# Minibinder mutations against an Escherichia coli Tm-1-like protein

The target was the Tm-1-like ATP-binding domain-containing protein from Escherichia coli.

Target sequence: MKDTSNFVYIATTADTKGQELEYVRRLIAALNLPTRTVDLSTRRLPFDSPADIGPEDVARHHPAGADAVFCASRGQVIAAMATAFERFILTRRDIAALLGLGGSGGTAIITPAMQQLPIGLPKVMVSSMA

Starting binder sequence: MKREELRRRYRKYLMMAKPALEAFPEIDPDPEVEVEFYWGNRPKAKLEVKVSRENLEDVREKLRELGEELFEEILEEEE

The two are predicted to dock like this:
């Protein structure tokens, strides 16, 4: 399939930043910029994620499978999801820009992927300092 | 031509930082926020700021200035 449309990818841990995600998505969409939201929650949710791309969809990109993320110890779970997210992002051909939202955990998940994406692709990380 | 296209793209997507800066004060009072720009594997630029409704425009102007400086730096290093 030819790349006919590119999206602003908006990534966060929606289990803790879901209100911020929806606020940001709505305002970017109002600027006539197509969006794709990505939920990087490190636990399987009892309900479907509100994001376009849920945490299972991201986590299955981990080389050892999604359980490498969801069954990881507390000391390992951030790095595991960061690995999965980096691999997920590198499979995409429709990224116009990447915006990350998070606290310290979300920042650690998202920014490794930003450093791997090519020059010329805008990448902005907005981190709350707790 | 290529320079102007990159500049247009960069400016267009700088606007995506504004909604994020607005979202945090709506949910947390007086949050301290860090905005980081990434440009391939080049050094990132960073802005650390306490955000409020009163200073949003000033913060956006600083963000715009930082982004333009980073963009010019990247173009000068392209060989």
């Amino acid at each position: 399939m030819k790349d006919t449309s590119n999206f602003v990818y908006i990534a966060t841990t929606a289990d803790t930043k879901g209100q911020e995600l929806e606020y940001v998505r709505r305002l970017i969409a109002a600027l006539n910029l197509p969006t794709r939201t990505v939920d990087l929650s490190t636990r399987r949710l009892p309900f479907d994620s509100p994001a376009d791309i849920g945490p299972e969809d991201v986590a299955r990109h981990h080389p050892a499978g999604a359980d490498a993320v969801f069954c990881a110890s507390r000391g390992q779970v951030i790095a595991a999801m960061a690995t999965a997210f980096e691999r997920f992002i590198l499979t995409r051909r429709d990224i116009a820009a990447l915006l990350g939202l998070g606290g310290s955990g979300g920042t650690a998940i998202i920014t490794p992927a930003m450093q791997q994406l090519p020059i010329g692709l805008p990448k902005v990380m907005v981190s709350s300092m707790a | 031509m290529k320079r102007e296209e990159l500049r247009r793209r960069y400016r267009k997507y700088l606007m995506m930082a504004k909604p994020a800066l607005e979202a945090f004060p709506e949910i947390d009072p007086d949050p301290e926020v860090e905005v980081e720009f990434y440009w391939g594997n080049r050094p990132k630029a960073k802005l650390e700021v306490k955000v409020s409704r009163e200073n949003l425009e000033d913060v956006r102007e600083k963000l715009r200035e930082l982004g333009e400086e980073l963009f010019e730096e990247i173009l000068e290093e392209e060989e």

All structures and effects on binding described here were computed with a predictive model, and none was measured.

## F24G and E32P

Together, F24G and E32P reduced predicted binding. In the starting binder, F24 on the first helix lay against target E20, V126 and S128, while E32 on the first strand formed a backbone hydrogen bond with target M129. The variant could not be placed reliably. Glycine removes the ring and proline restricts the backbone, so either could have been responsible.

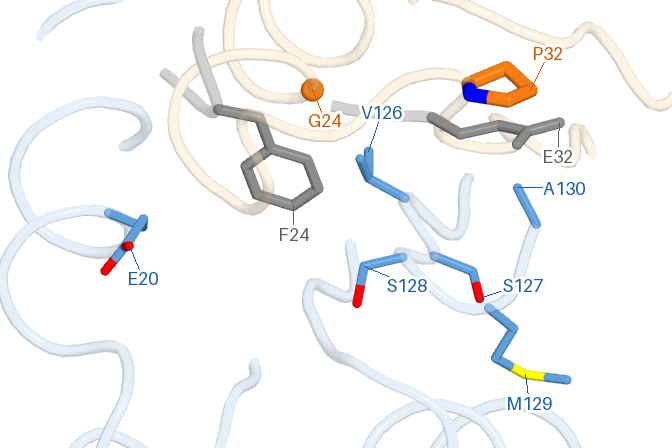
F24G and E32P near target E20, V126, S128 and M129, with old side chains in gray, new ones in orange and target residues in blue. The close-ups each come from a single predicted structure, whose polar contacts are dashed; the description keeps to bonds found in a majority of the models.

## M16Q

M16Q was predicted to weaken binding. The methionine reached from the first helix to target A97, L99 and V124, and with glutamine there was no dependable model of the complex. This hydrophobic patch probably offered a polar amide little in return for shedding its water.

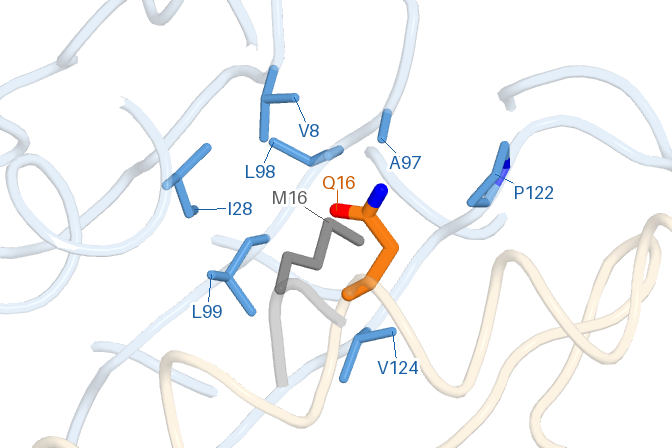
M16Q beside target A97, L99 and V124.

## A20F and Y38T

Predicted binding fell with A20F and Y38T. Binder A20, on the first helix, had touched target V126, and Y38, on the first strand, had covered target T111, M114, Q115 and K123. The new binding geometry was uncertain, leaving crowding at position 20 and lost aromatic packing at 38 both plausible.

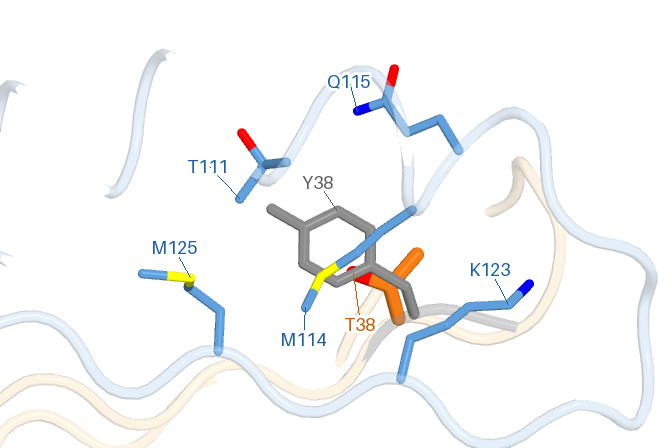
Y38T with target T111, M114, Q115 and K123.

## I27E

I27E left predicted binding essentially unchanged and was not kept. At the end of the first helix, packing against target Q19 and E20 gave way to a negative charge near E20, and binder F24 also lost contact with E20. The site appeared to tolerate like charges, perhaps because water could screen them.

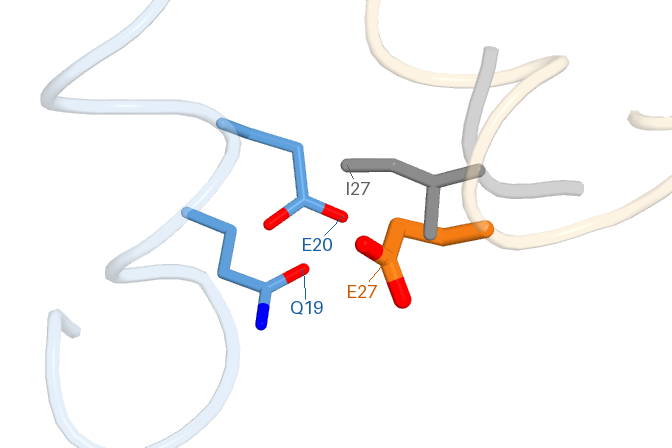
I27E next to target Q19 and E20.

## A20F and E36I

Pairing A20F with E36I was predicted to weaken binding. Binder A20 had rested on target V126 and the backbone of binder E36 had bonded to target M125, but the variant found no convincing placement. The recurrence of A20F suggested limited room under the helix, although it was never tested alone.

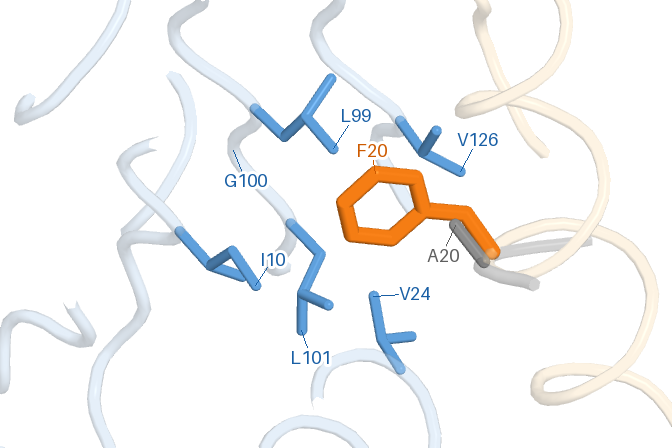
A20F among target V24, L99, L101 and V126.

## E32L

On its own, E32L reduced predicted binding, so the starting sequence remained the best design so far. The glutamate had both packed against target M129 and shared a backbone hydrogen bond with it, whereas the leucine variant could not be positioned with confidence. This end of the strand may prefer a polar or acidic side chain.

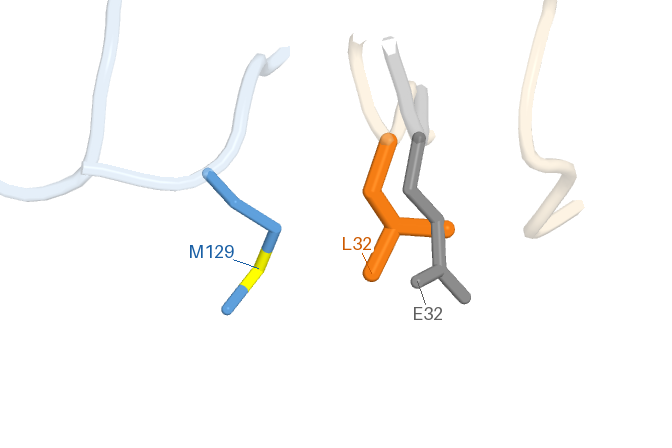
E32L beside target M129.

## Y10K

Y10K greatly improved predicted binding and was carried forward. Neither residue at this first-helix position made consistent contact with the target. Elsewhere, binder A20 gained contact with target L99 and binder P19 lost target V24, small shifts that did not explain so large an effect.

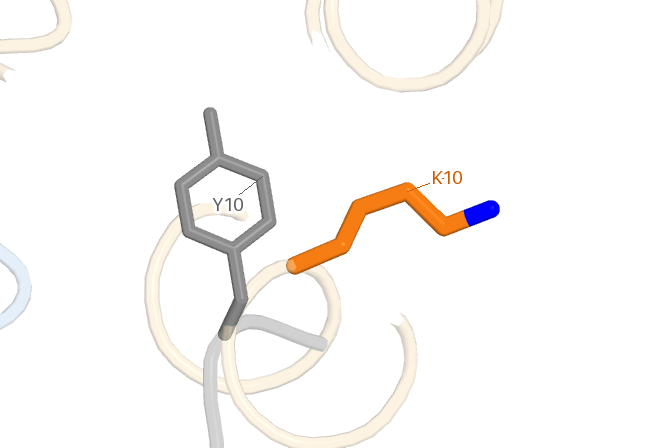
Y10K, with no target residue near enough to be drawn.

## V33S and E36I

Against the new best design so far, V33S with E36I sharply reduced predicted binding. On the first strand, V33 had only grazed target V126 and S127, while E36 had bonded through its backbone to target M125. No reliable complex emerged. The strand pairing may have been disturbed, but the two effects could not be separated.

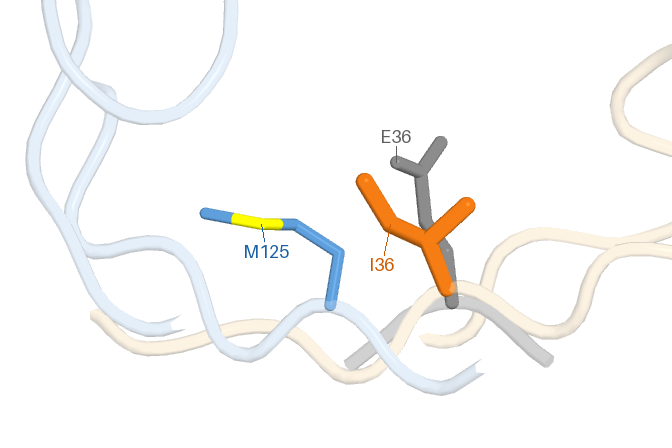
E36I beside target M125.

## Y38W

Y38W was predicted to strengthen binding and joined Y10K in the best design so far. Tryptophan preserved the packing against target T111, M114 and K123 and the backbone hydrogen bond to K123, and it also reached Q115. Binder P19 regained target V24. The larger ring probably covered this partly hydrophobic surface more fully.

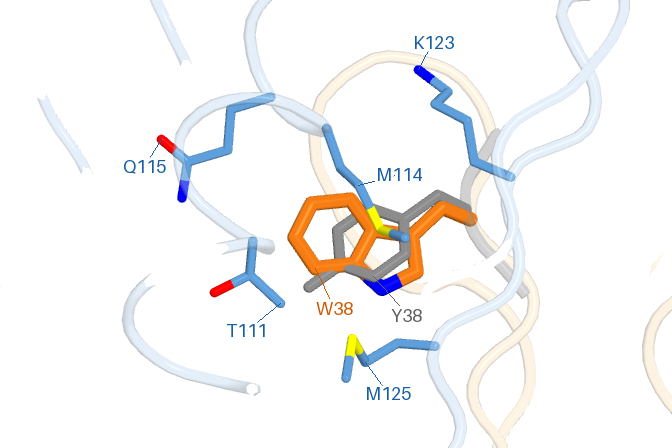
Y38W against target T111, M114, Q115 and K123.

## F24L and E36Q

Predicted binding stayed about the same with F24L and E36Q, and neither was adopted. Leucine gave up the ring's contacts with target V126 and S128 and merely brushed E20. Glutamine kept the backbone bond to target M125 and added packing there. Target V126 gained binder V33 but lost binder A20, so gains along the strand may have offset losses along the helix.

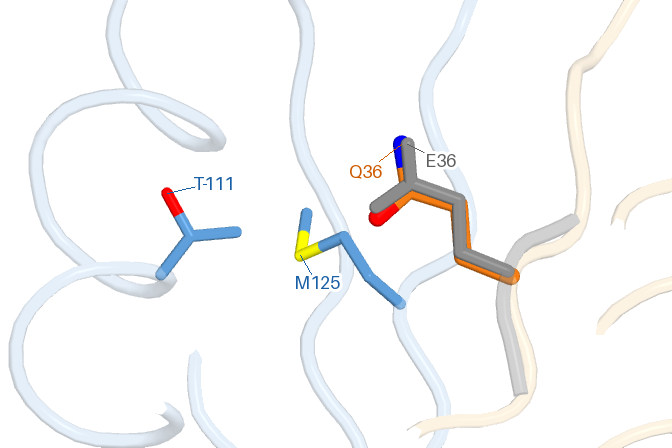
E36Q with target T111 and M125.

## I27F and D28E

The combination of I27F and D28E improved predicted binding, and both were retained. Phenylalanine held on to target Q19 and E20 and added Y23. In the adjoining binder loop, D28 had lacked a lasting contact, whereas the longer glutamate formed a salt bridge with target K17 despite lying near the acidic E20. The aromatic packing, the charge pair or both could have contributed.

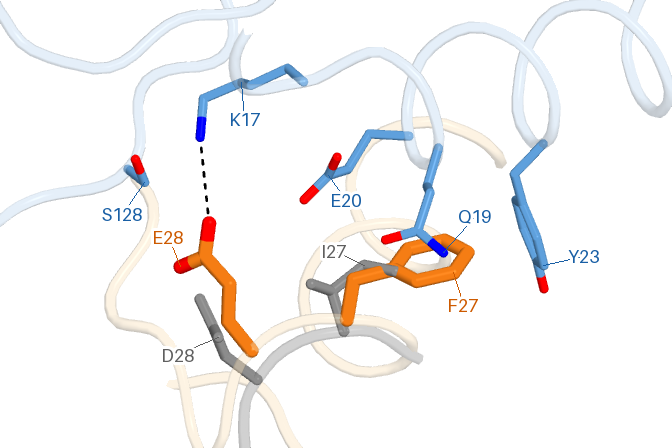
I27F and D28E near target K17, Q19, E20 and Y23.

## E32D

E32D made no appreciable difference to predicted binding and was set aside. Aspartate maintained the backbone bond and packing with target M129, consistent with either acid suiting this position. Binder E28 lost its salt bridge to target K17 along with its proximity to target E20, possibly cancelling an attraction and a repulsion together.

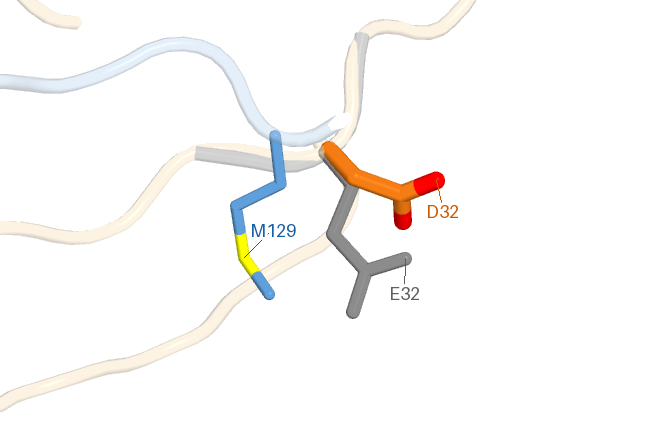
E32D beside target M129.

## E26D and E36K

E26D with E36K was predicted to weaken binding severely. The shorter aspartate on the first helix largely withdrew from target Y23, while lysine kept the backbone bond to target M125. Binder E32 no longer packed against target M129, and binder P19 traded target V24 for I28. Lost packing or the charge reversal at 36 may have mattered, though the contacts did not clearly account for the size of the drop.

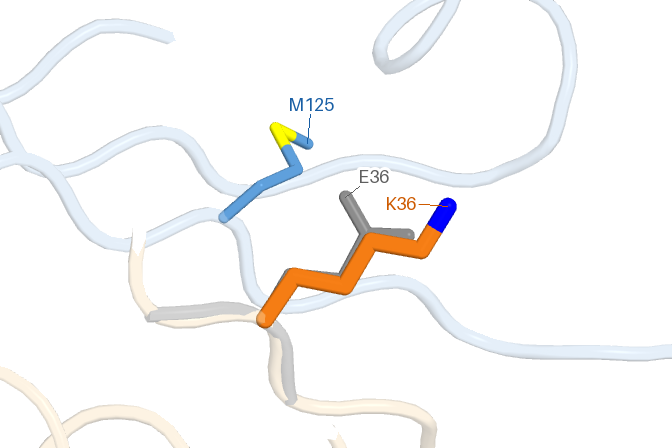
E36K beside target M125.

## A17M and F24E

A large reduction in predicted binding followed A17M and F24E. On the first helix, A17 had scarcely reached target V124, whereas F24 had nestled among target K17, L101, V126 and S128. The variant's placement was unreliable. A carboxylate would probably suit that largely nonpolar site poorly, although the bulkier methionine could also have interfered.

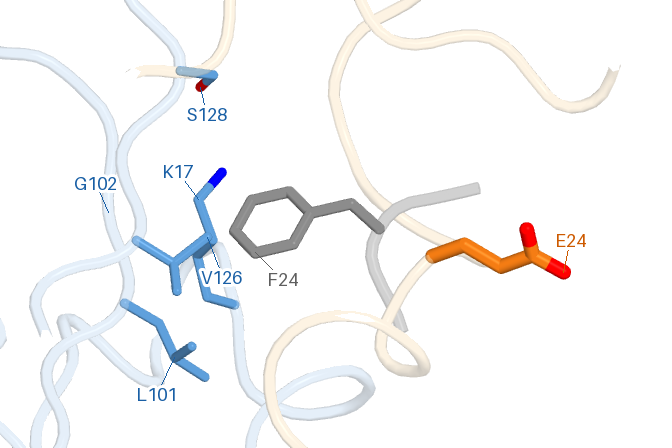
F24E among target K17, L101, V126 and S128.

## M15E and E32D

With M15E and E32D, predicted binding was effectively unchanged, and the pair was not kept. Glutamate on the first helix lay against target L31 and L33 as methionine had, presumably through the hydrocarbon part of its side chain. Aspartate again preserved the interactions with target M129.

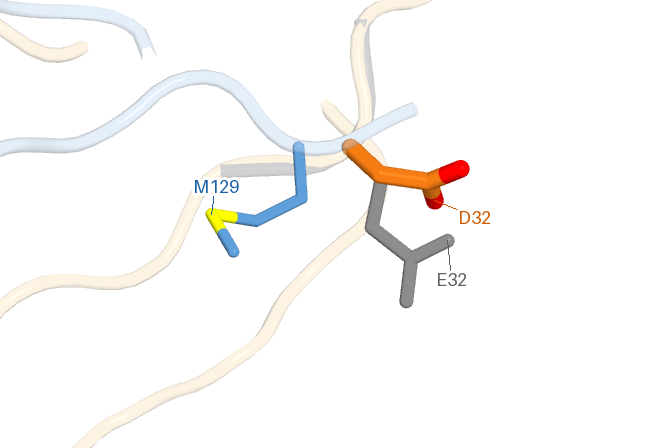
E32D and the neighboring target M129.

## E22M

E22M had little effect on predicted binding, leaving the best design so far in place. Methionine turned a glancing contact between this first-helix position and target Y23 and L27 into fuller packing, and binder P19 picked up target I28. Extra hydrophobic contact here apparently added little.

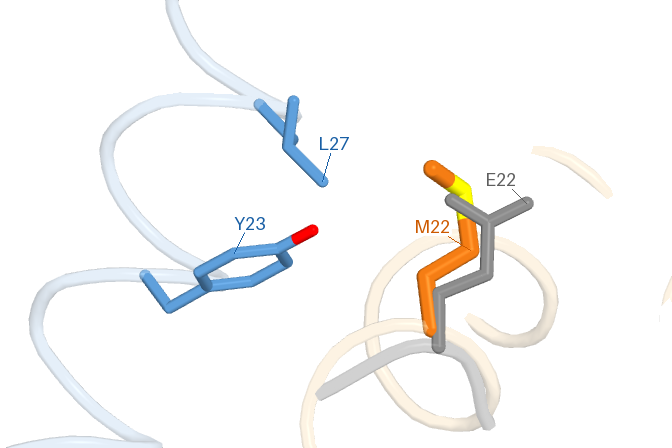
E22M with target Y23 and L27.

## E36P

Predicted binding was greatly reduced by E36P. The glutamate's backbone had hydrogen-bonded to target M125, and the proline variant yielded no trustworthy arrangement. Proline lacks an amide hydrogen and fits poorly within a strand, so it probably disrupted the pairing with the target.

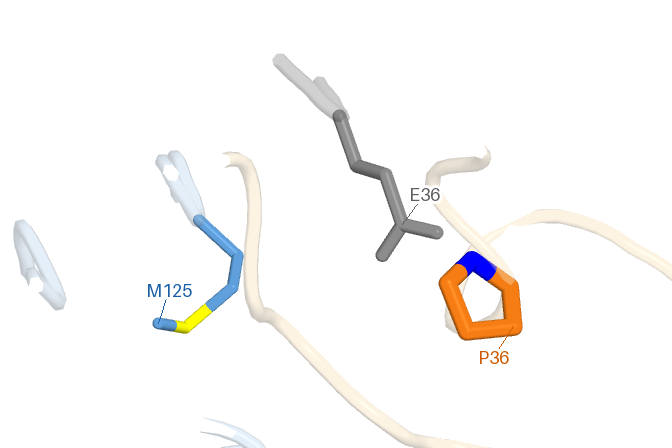
E36P near target M125, with the variant laid onto the earlier design's pose.

## A20L and E32N

A20L and E32N were together predicted to weaken binding. Leucine extended alanine's contacts with target L99 and V126 to V24, L101 and V124, while asparagine kept the interactions with target M129. However, binder K12, M15 and M16 lost target A97, L33 and P122, respectively. The larger residue may have displaced the helix, though losing the charge at 32 could also have counted.

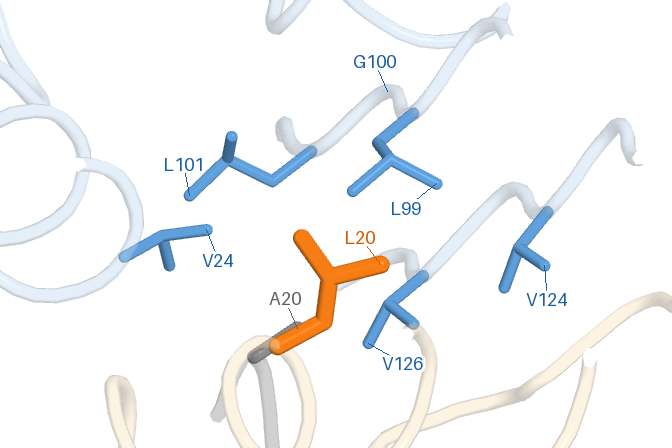
A20L among target V24, L99, L101, V124 and V126.

## E48R and G67N

E48R with G67N improved predicted binding, and both were kept. On the second strand, arginine reached target M129, where glutamate had made no persistent contact. Position 67, on the second helix, had no stable target contact before or after. Binder W39 also gained a backbone hydrogen bond with target G120. Arginine's long side chain offered the more direct explanation, but neither mutation was tested alone.

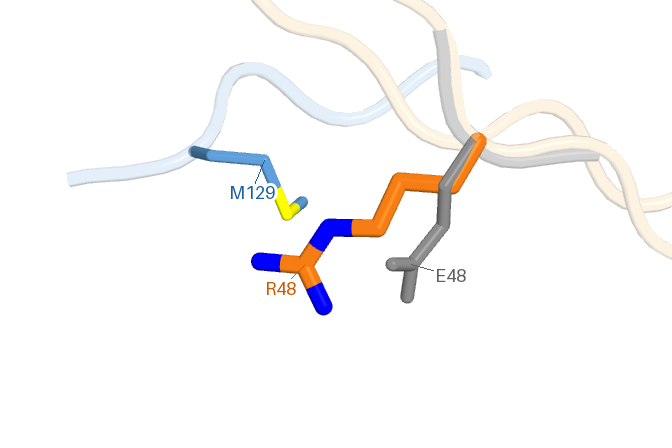
E48R beside target M129.

## The design with Y10K, I27F, D28E, Y38W, E48R and G67N

The best design overall carried these six mutations. Its predicted binding was greatly improved over the start, and its interface was modelled with confidence.

Final binder sequence: MKREELRRRKRKYLMMAKPALEAFPEFEPDPEVEVEFWWGNRPKAKLRVKVSRENLEDVREKLRELNEELFEEILEEEE

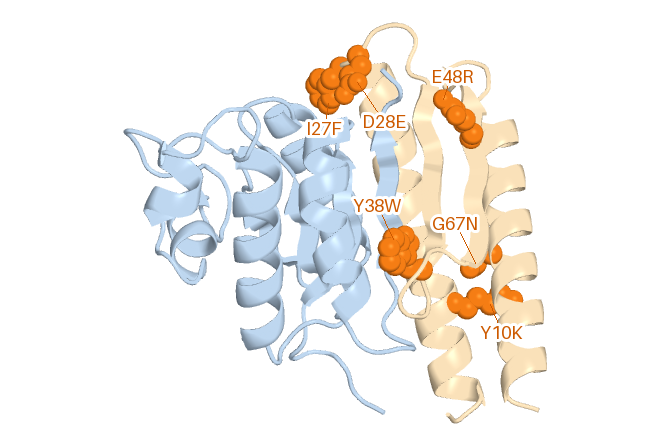
The final complex, with the target in pale blue, the binder in pale orange and side chains that differ from the start as orange spheres.

## What the predictions favored

The predictions favored a binder that laid a helix across the target's hydrophobic face and paired a strand with its sheet. Binder positions 32, 34, 36 and 38 made backbone hydrogen bonds to target M129, S127, M125 and K123, respectively. The preferred side chains were tryptophan at 38, an acid at 32 and glutamate or possibly glutamine at 36.

On the binder helix, the favored pattern was hydrophobic M16 against target A97, L99 and V124, small A20 against L99 and V126, and nonpolar bulk at 24. An aromatic at 27 with glutamate at 28 suited the region from target K17 to Y23. Lysine at binder position 10 was strongly favored without a steady contact, and R48 with N67 helped as a pair.

The clearest things to avoid in the binder were glutamine at 16, leucine at 32 and proline at 36. Large residues at 20, glycine or glutamate at 24, isoleucine or lysine at 36 and threonine at 38 were also suspect, although each appeared only alongside another mutation.